Interviewer: What is the target?

Designer: A ProQ/FINO family protein from Pectobacterium, possibly just one domain of it. The site is largely helical and mixes basic side chains with hydrophobic patches. Every structure and binding effect here is computed, not measured.

Interviewer: The target's sequence is: MADKEPARTASSAPLTTGLQRISLHQSLSRICSIWPLLWPGWKRRRFRPVVIGIAQQMHQWLKDHPDSPLTHGEIVRVMRFVTNQLGYLEQMTAGASRYDLDGQPATIVTAEEALFSQTRIEAIHKQIALRKANSKECDQREPDRAD

The 63-residue minibinder starts as: NYSPFEYHVYLMFINMGLSEKEAKEILYDLKTDPKDKELFKSLKEQYKKSKSFEEFYKWFNRL

Modelled complex:
Amino acid sequence: MADKEPARTASSAPLTTGLQRISLHQSLSRICSIWPLLWPGWKRRRFRPVVIGIAQQMHQWLKDHPDSPLTHGEIVRVMRFVTNQLGYLEQMTAGASRYDLDGQPATIVTAEEALFSQTRIEAIHKQIALRKANSKECDQREPDRAD
Amino acid sequence: NYSPFEYHVYLMFINMGLSEKEAKEILYDLKTDPKDKELFKSLKEQYKKSKSFEEFYKWFNRL
């Protein structure tokens, strides 16, 4: 360990230091232990859509529970991970249910929200295609003619 | 003290309901913790693409 740790961030303490931020899986486990109905399939990386503002609710819960091992940074990292999954984004279709912290369908994905999700999906696919095109470009040099 | 990018990340957390202390702590962690390096980079890349704070905030929070 570094020269010393604050007492609240000792190795047995909650994930309150950078050294404890090695595993996204551990952060997901903490979130899904606090809200066990939110993402029942989280261990299989299946994340159903959630209500807009859910991260704000998680942050507010932490402010009300200062002894929790969960940190604000873990919420930020987990929400970015989940909302960047193609499997999450593909479920964000108009009329799909959005679930609250209690696992109840509380709101609906609007057409505008579905369009926003589709734009992000397209950006991800464009990046994949650019990587593929760059690999094909190298292969299309026709090595038997390079001499 | 903050670049425009850093200020807008801070402001994003304020708008999500965090206190100034909490927002400063998260921003500091994002800037300094090696495990947050990819997240911080992705925030910066999206900030550059965004026309406004509202567009950046929606990108972060709308999904």

How would you rate the binder replacement E22K?

Designer: Harmful, most likely. The binder's E22, in helix 2, rests against the target's K63 and H72. With lysine there is no reliable pose, perhaps because a positive charge now faces K63.

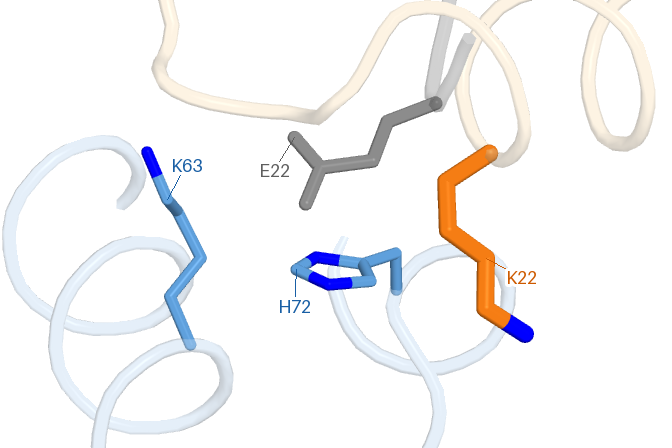
E22K near the target's K63 and H72, with the old side chain gray, the new orange and target residues blue. Dashes in these pictures mark polar contacts in a single prediction; the description keeps to bonds found in a majority of the models.

Interviewer: Which way does F60I move binding?

Designer: Sharply downward, in the prediction. The binder's F60, in helix 4, only grazes the target's V76, yet isoleucine leaves the docking uncertain. The ring may support the binder's own fold.

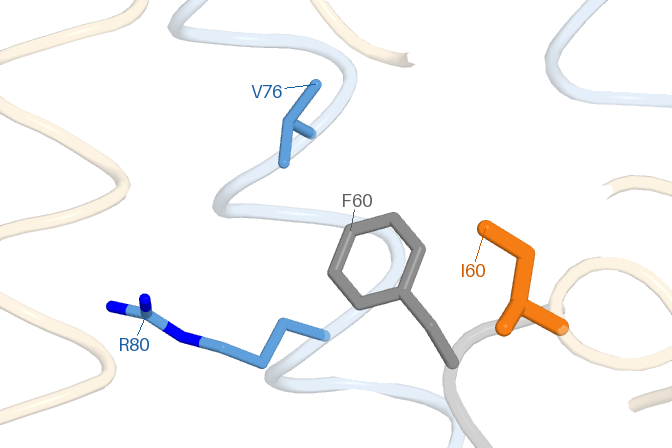
F60I with the target's V76 and R80.

Interviewer: True or false: L18F with L63P costs some binding.

Designer: False; predicted binding is retained. In the binder's first loop, F18 keeps the target's H59 and H72 and adds K63. At the binder's tip, L63 packs against the target's T83, L89 and F116; proline moves to V50 and I52, keeping the backbone hydrogen bond to R98 but not Y88. The pose shifts, and gains may offset losses.

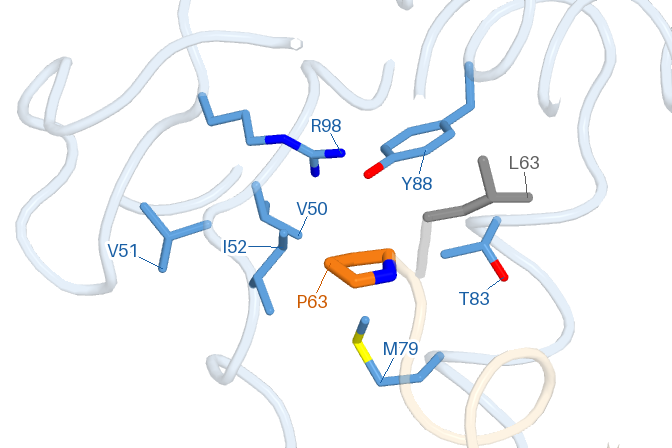
L63P with target residues including V50, I52 and R98.

Interviewer: Does K35R with L63I outperform the running best?

Designer: No, it is predicted to be on par. The binder's loop residue K35 has no steady partner, whereas arginine reaches the target's Q20 and S23 but nears the like-charged R77. The binder's I63 keeps leucine's contacts and extends to the target's M92, S117 and R120. Neither pair of replacements is kept.

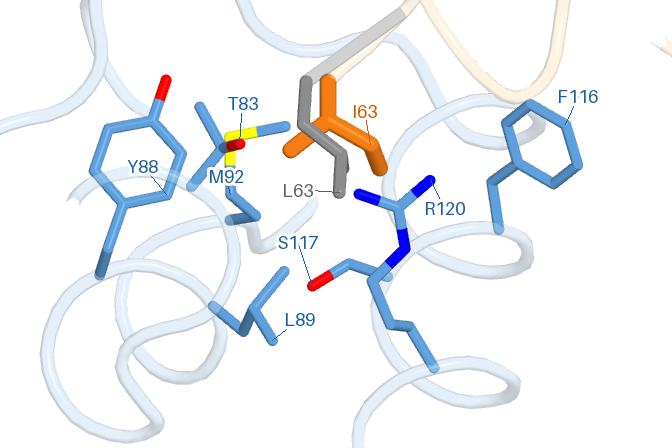
L63I with target residues including L89, M92 and F116.

Interviewer: True or false: with L18I, the binder no longer binds as well.

Designer: False; it is predicted to bind far better, and becomes the running best. Like leucine, isoleucine lies against the target's H59 and H72. The binder's I26 now also meets the target's G73, and its D33 pairs with the target's R21. Branching nearer the backbone may seat the loop better.

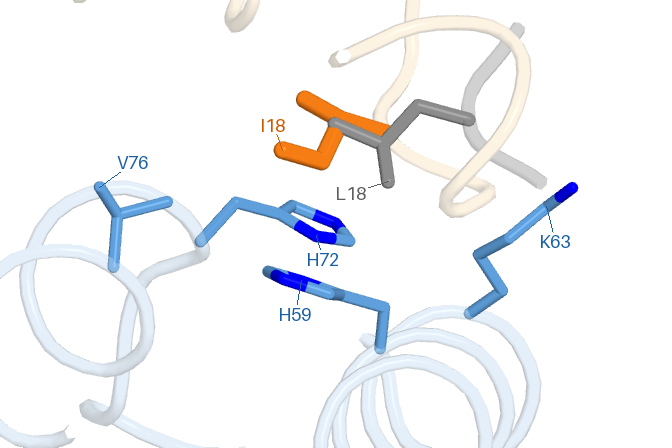
L18I with the target's H59, K63, H72 and V76.

Interviewer: How do you rate L39K on that new background?

Designer: Very harmful, most likely. The binder's L39, in helix 3, leans on the target's R80. Lysine instead pairs with the target's E122 in a different pose, plausibly repelled by the arginine.

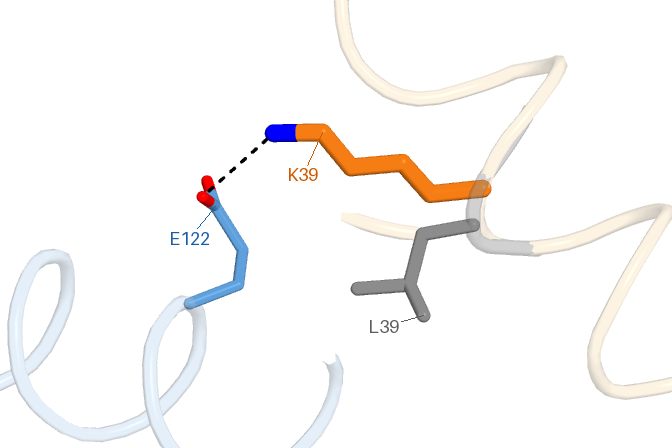
L39K with the target's E122, the old binder overlaid on the new pose.

Interviewer: In which direction does R62K with L63G take binding?

Designer: Predicted binding falls steeply. Both binder tail residues ordinarily touch the target's F116 and hydrogen-bond through their backbones to R98. Now no dependable pose emerges. Glycine strips away a hydrophobic side chain and adds flexibility, though lysine may share the blame.

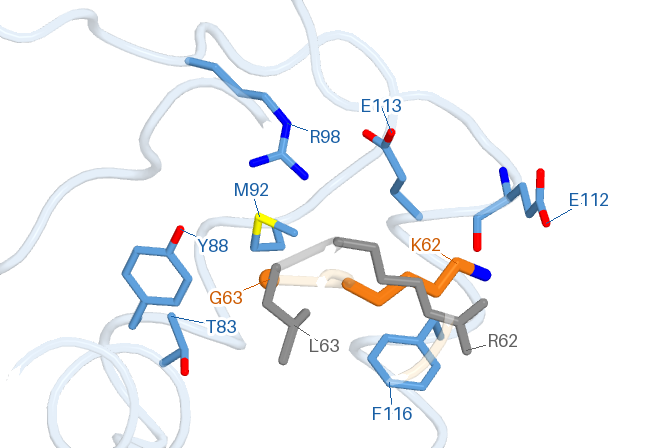
R62K and L63G overlaid on the earlier pose, with target residues including Y88, R98 and F116.

Interviewer: True or false: D36P would cost binding.

Designer: True, a large predicted loss. The binder's D36, in the loop before helix 3, forms salt bridges with the target's R21 and R77. Uncharged proline holds neither, and the pose shifts, also breaking the bridge from the binder's D33 to R21.

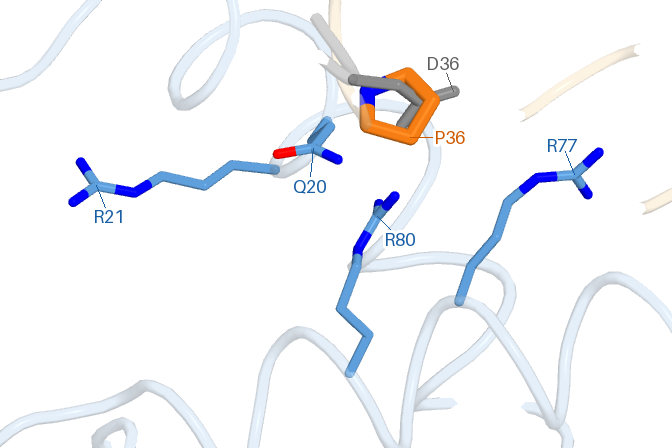
D36P with the target's Q20, R21, R77 and R80.

Interviewer: Is it correct that E22I with E38Q outperforms the running best?

Designer: No, it is predicted to underperform badly. The binder's I22 still touches the target's H72 but cannot make glutamate's hydrogen bond to that backbone. Binder position 38, in helix 3, has no steady contact either way. The pose shifts and the binder's I18 leaves H72. I suspect position 22, but the replacements come together.

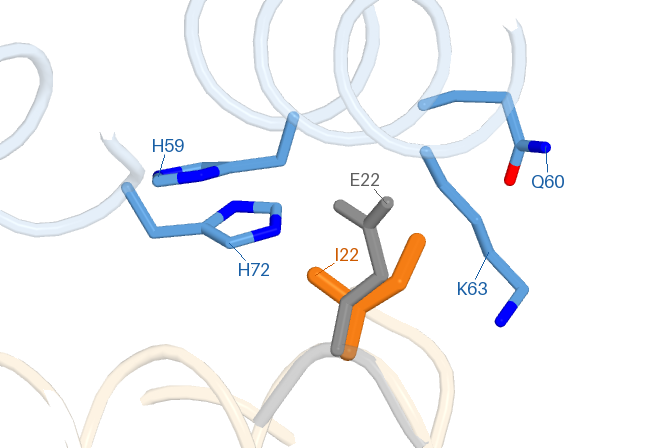
E22I with target residues including K63 and H72, the old binder overlaid on the new pose.

Interviewer: True or false: D29G with D33T binds less well.

Designer: True, much less well in the model. The binder's D29, in helix 2, pairs with the target's R77, and its loop residue D33 with the target's R21. Both salt bridges vanish, and glycine may also loosen the helix.

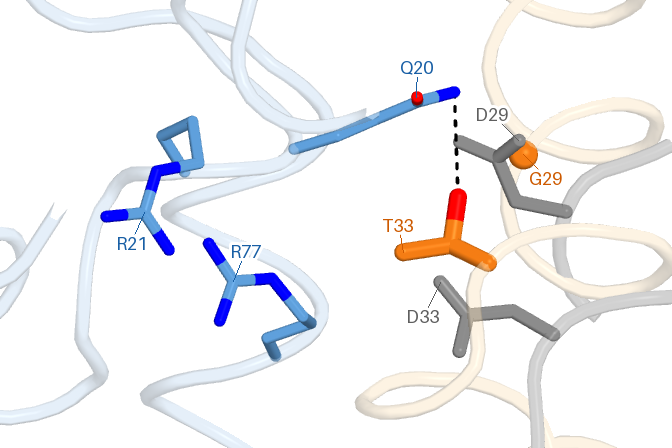
D29G and D33T with the target's Q20, R21 and R77.

Interviewer: What is your rating of D36W?

Designer: Strongly harmful, most likely. The binder's acid that bridges the target's R21 and R77 becomes a bulky neutral ring, and no convincing pose remains. As with proline, lost charge is a plausible cause.

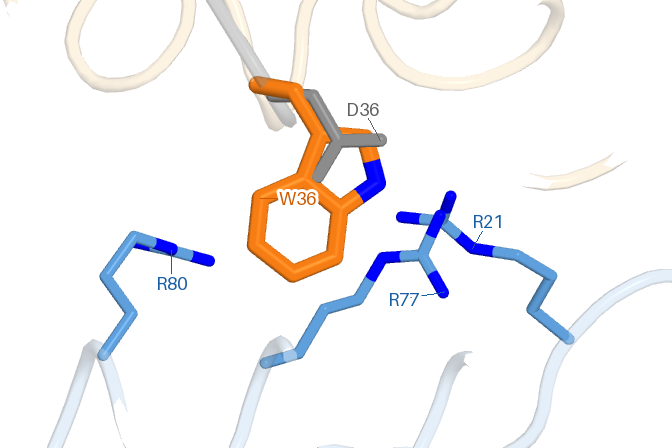
D36W overlaid on the earlier pose, with the target's R21, R77 and R80.

Interviewer: Which way does binding go with D33Q and Y57R?

Designer: Downward, as modelled. The binder's Q33 gives up the salt bridge to the target's R21 and merely brushes T17. In binder helix 4, R57 loses tyrosine's hydrogen bond to the target's Q56. Either loss could matter.

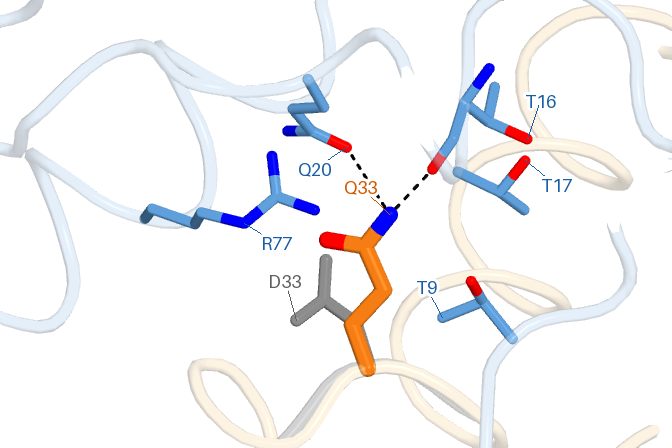
D33Q with target residues including T17 and R77, the old binder overlaid on the new pose.

Interviewer: True or false: D29L gives up some binding.

Designer: True, and the predicted loss is large. Leucine cannot keep the salt bridge to the target's R77. The binder's D33 picks up that arginine, apparently without compensating. Since leucine suits helices, this points to the acid itself mattering.

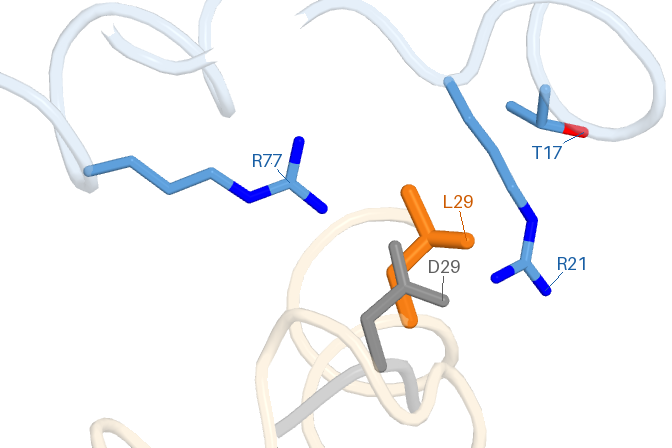
D29L with the target's T17, R21 and R77.

Interviewer: Does E25H with K37Y outperform the running best?

Designer: Yes, it is predicted to, and it becomes the running best. Neither binder position, in helices 2 and 3 respectively, steadily touches the target before or after. The binder's W59 gains packing against the target's R80, but the contacts don't reveal why, or which replacement helps.

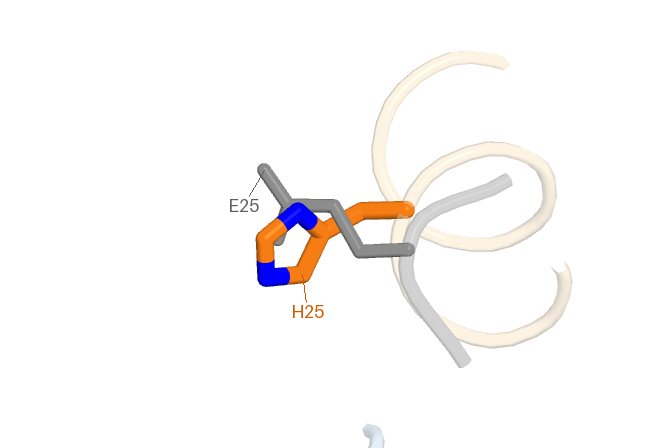
E25H, with no target residue close enough to draw.

Interviewer: True or false: with N61H, the binder no longer binds as well.

Designer: True, it is expected to bind far less well. At the end of binder helix 4, both side chains only skim the target's I52 and Q56. Farther off, the binder's I18 loses the target's H72 and its D29 loses R77, so the effect seems indirect.

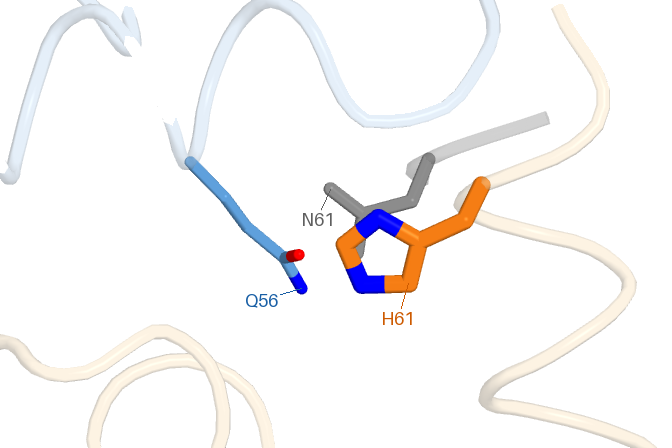
N61H with the target's Q56.

Interviewer: How would you rate I18V with D36E?

Designer: Very harmful, most likely. The binder's smaller V18 keeps the target's H72 but loses H59, while its longer E36 misses the target's R77 despite retaining the charge. The pose shifts. Reach may matter at both positions, though their effects cannot be separated.

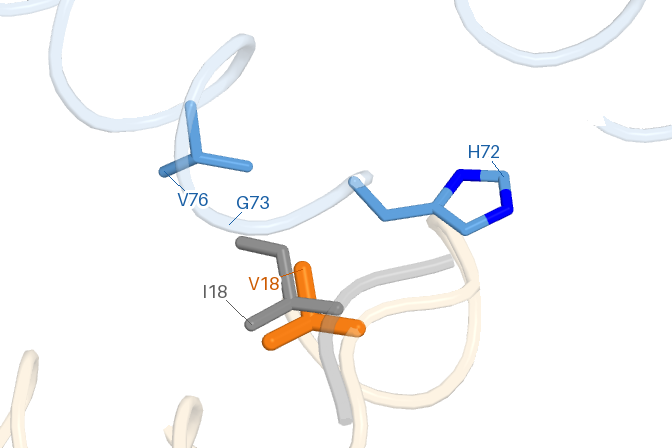
I18V with the target's H72, G73 and V76, the old binder overlaid on the new pose.

Interviewer: Which design is best overall?

Designer: The one carrying L18I, E25H and K37Y, predicted to bind far better than the start, with a confidently modelled interface.

Its sequence is: NYSPFEYHVYLMFINMGISEKEAKHILYDLKTDPKDYELFKSLKEQYKKSKSFEEFYKWFNRL

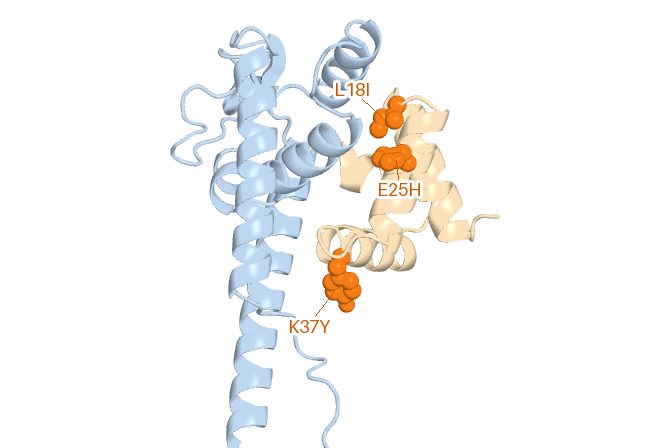
The final complex, target pale blue and binder pale orange, with side chains changed from the start as orange spheres.

Interviewer: So what does this target want from a binder?

Designer: The predictions favor isoleucine at binder position 18 against the target's H59 and H72, with glutamate at 22 alongside. They favor aspartates at binder positions 29 and 36 facing the target's R77, and L39 and W59 from the binder against the target's R80. The binder's tail does well with a hydrophobic end near the target's F116 and backbone hydrogen bonds to R98; leucine serves, and isoleucine appears tolerated.

They disfavor lysine at binder positions 22 and 39, and removing the acids that face R77. They also argue against judging by contacts alone: the binder's F60 and N61 scarcely meet the target, yet the replacement at each brings a large predicted loss.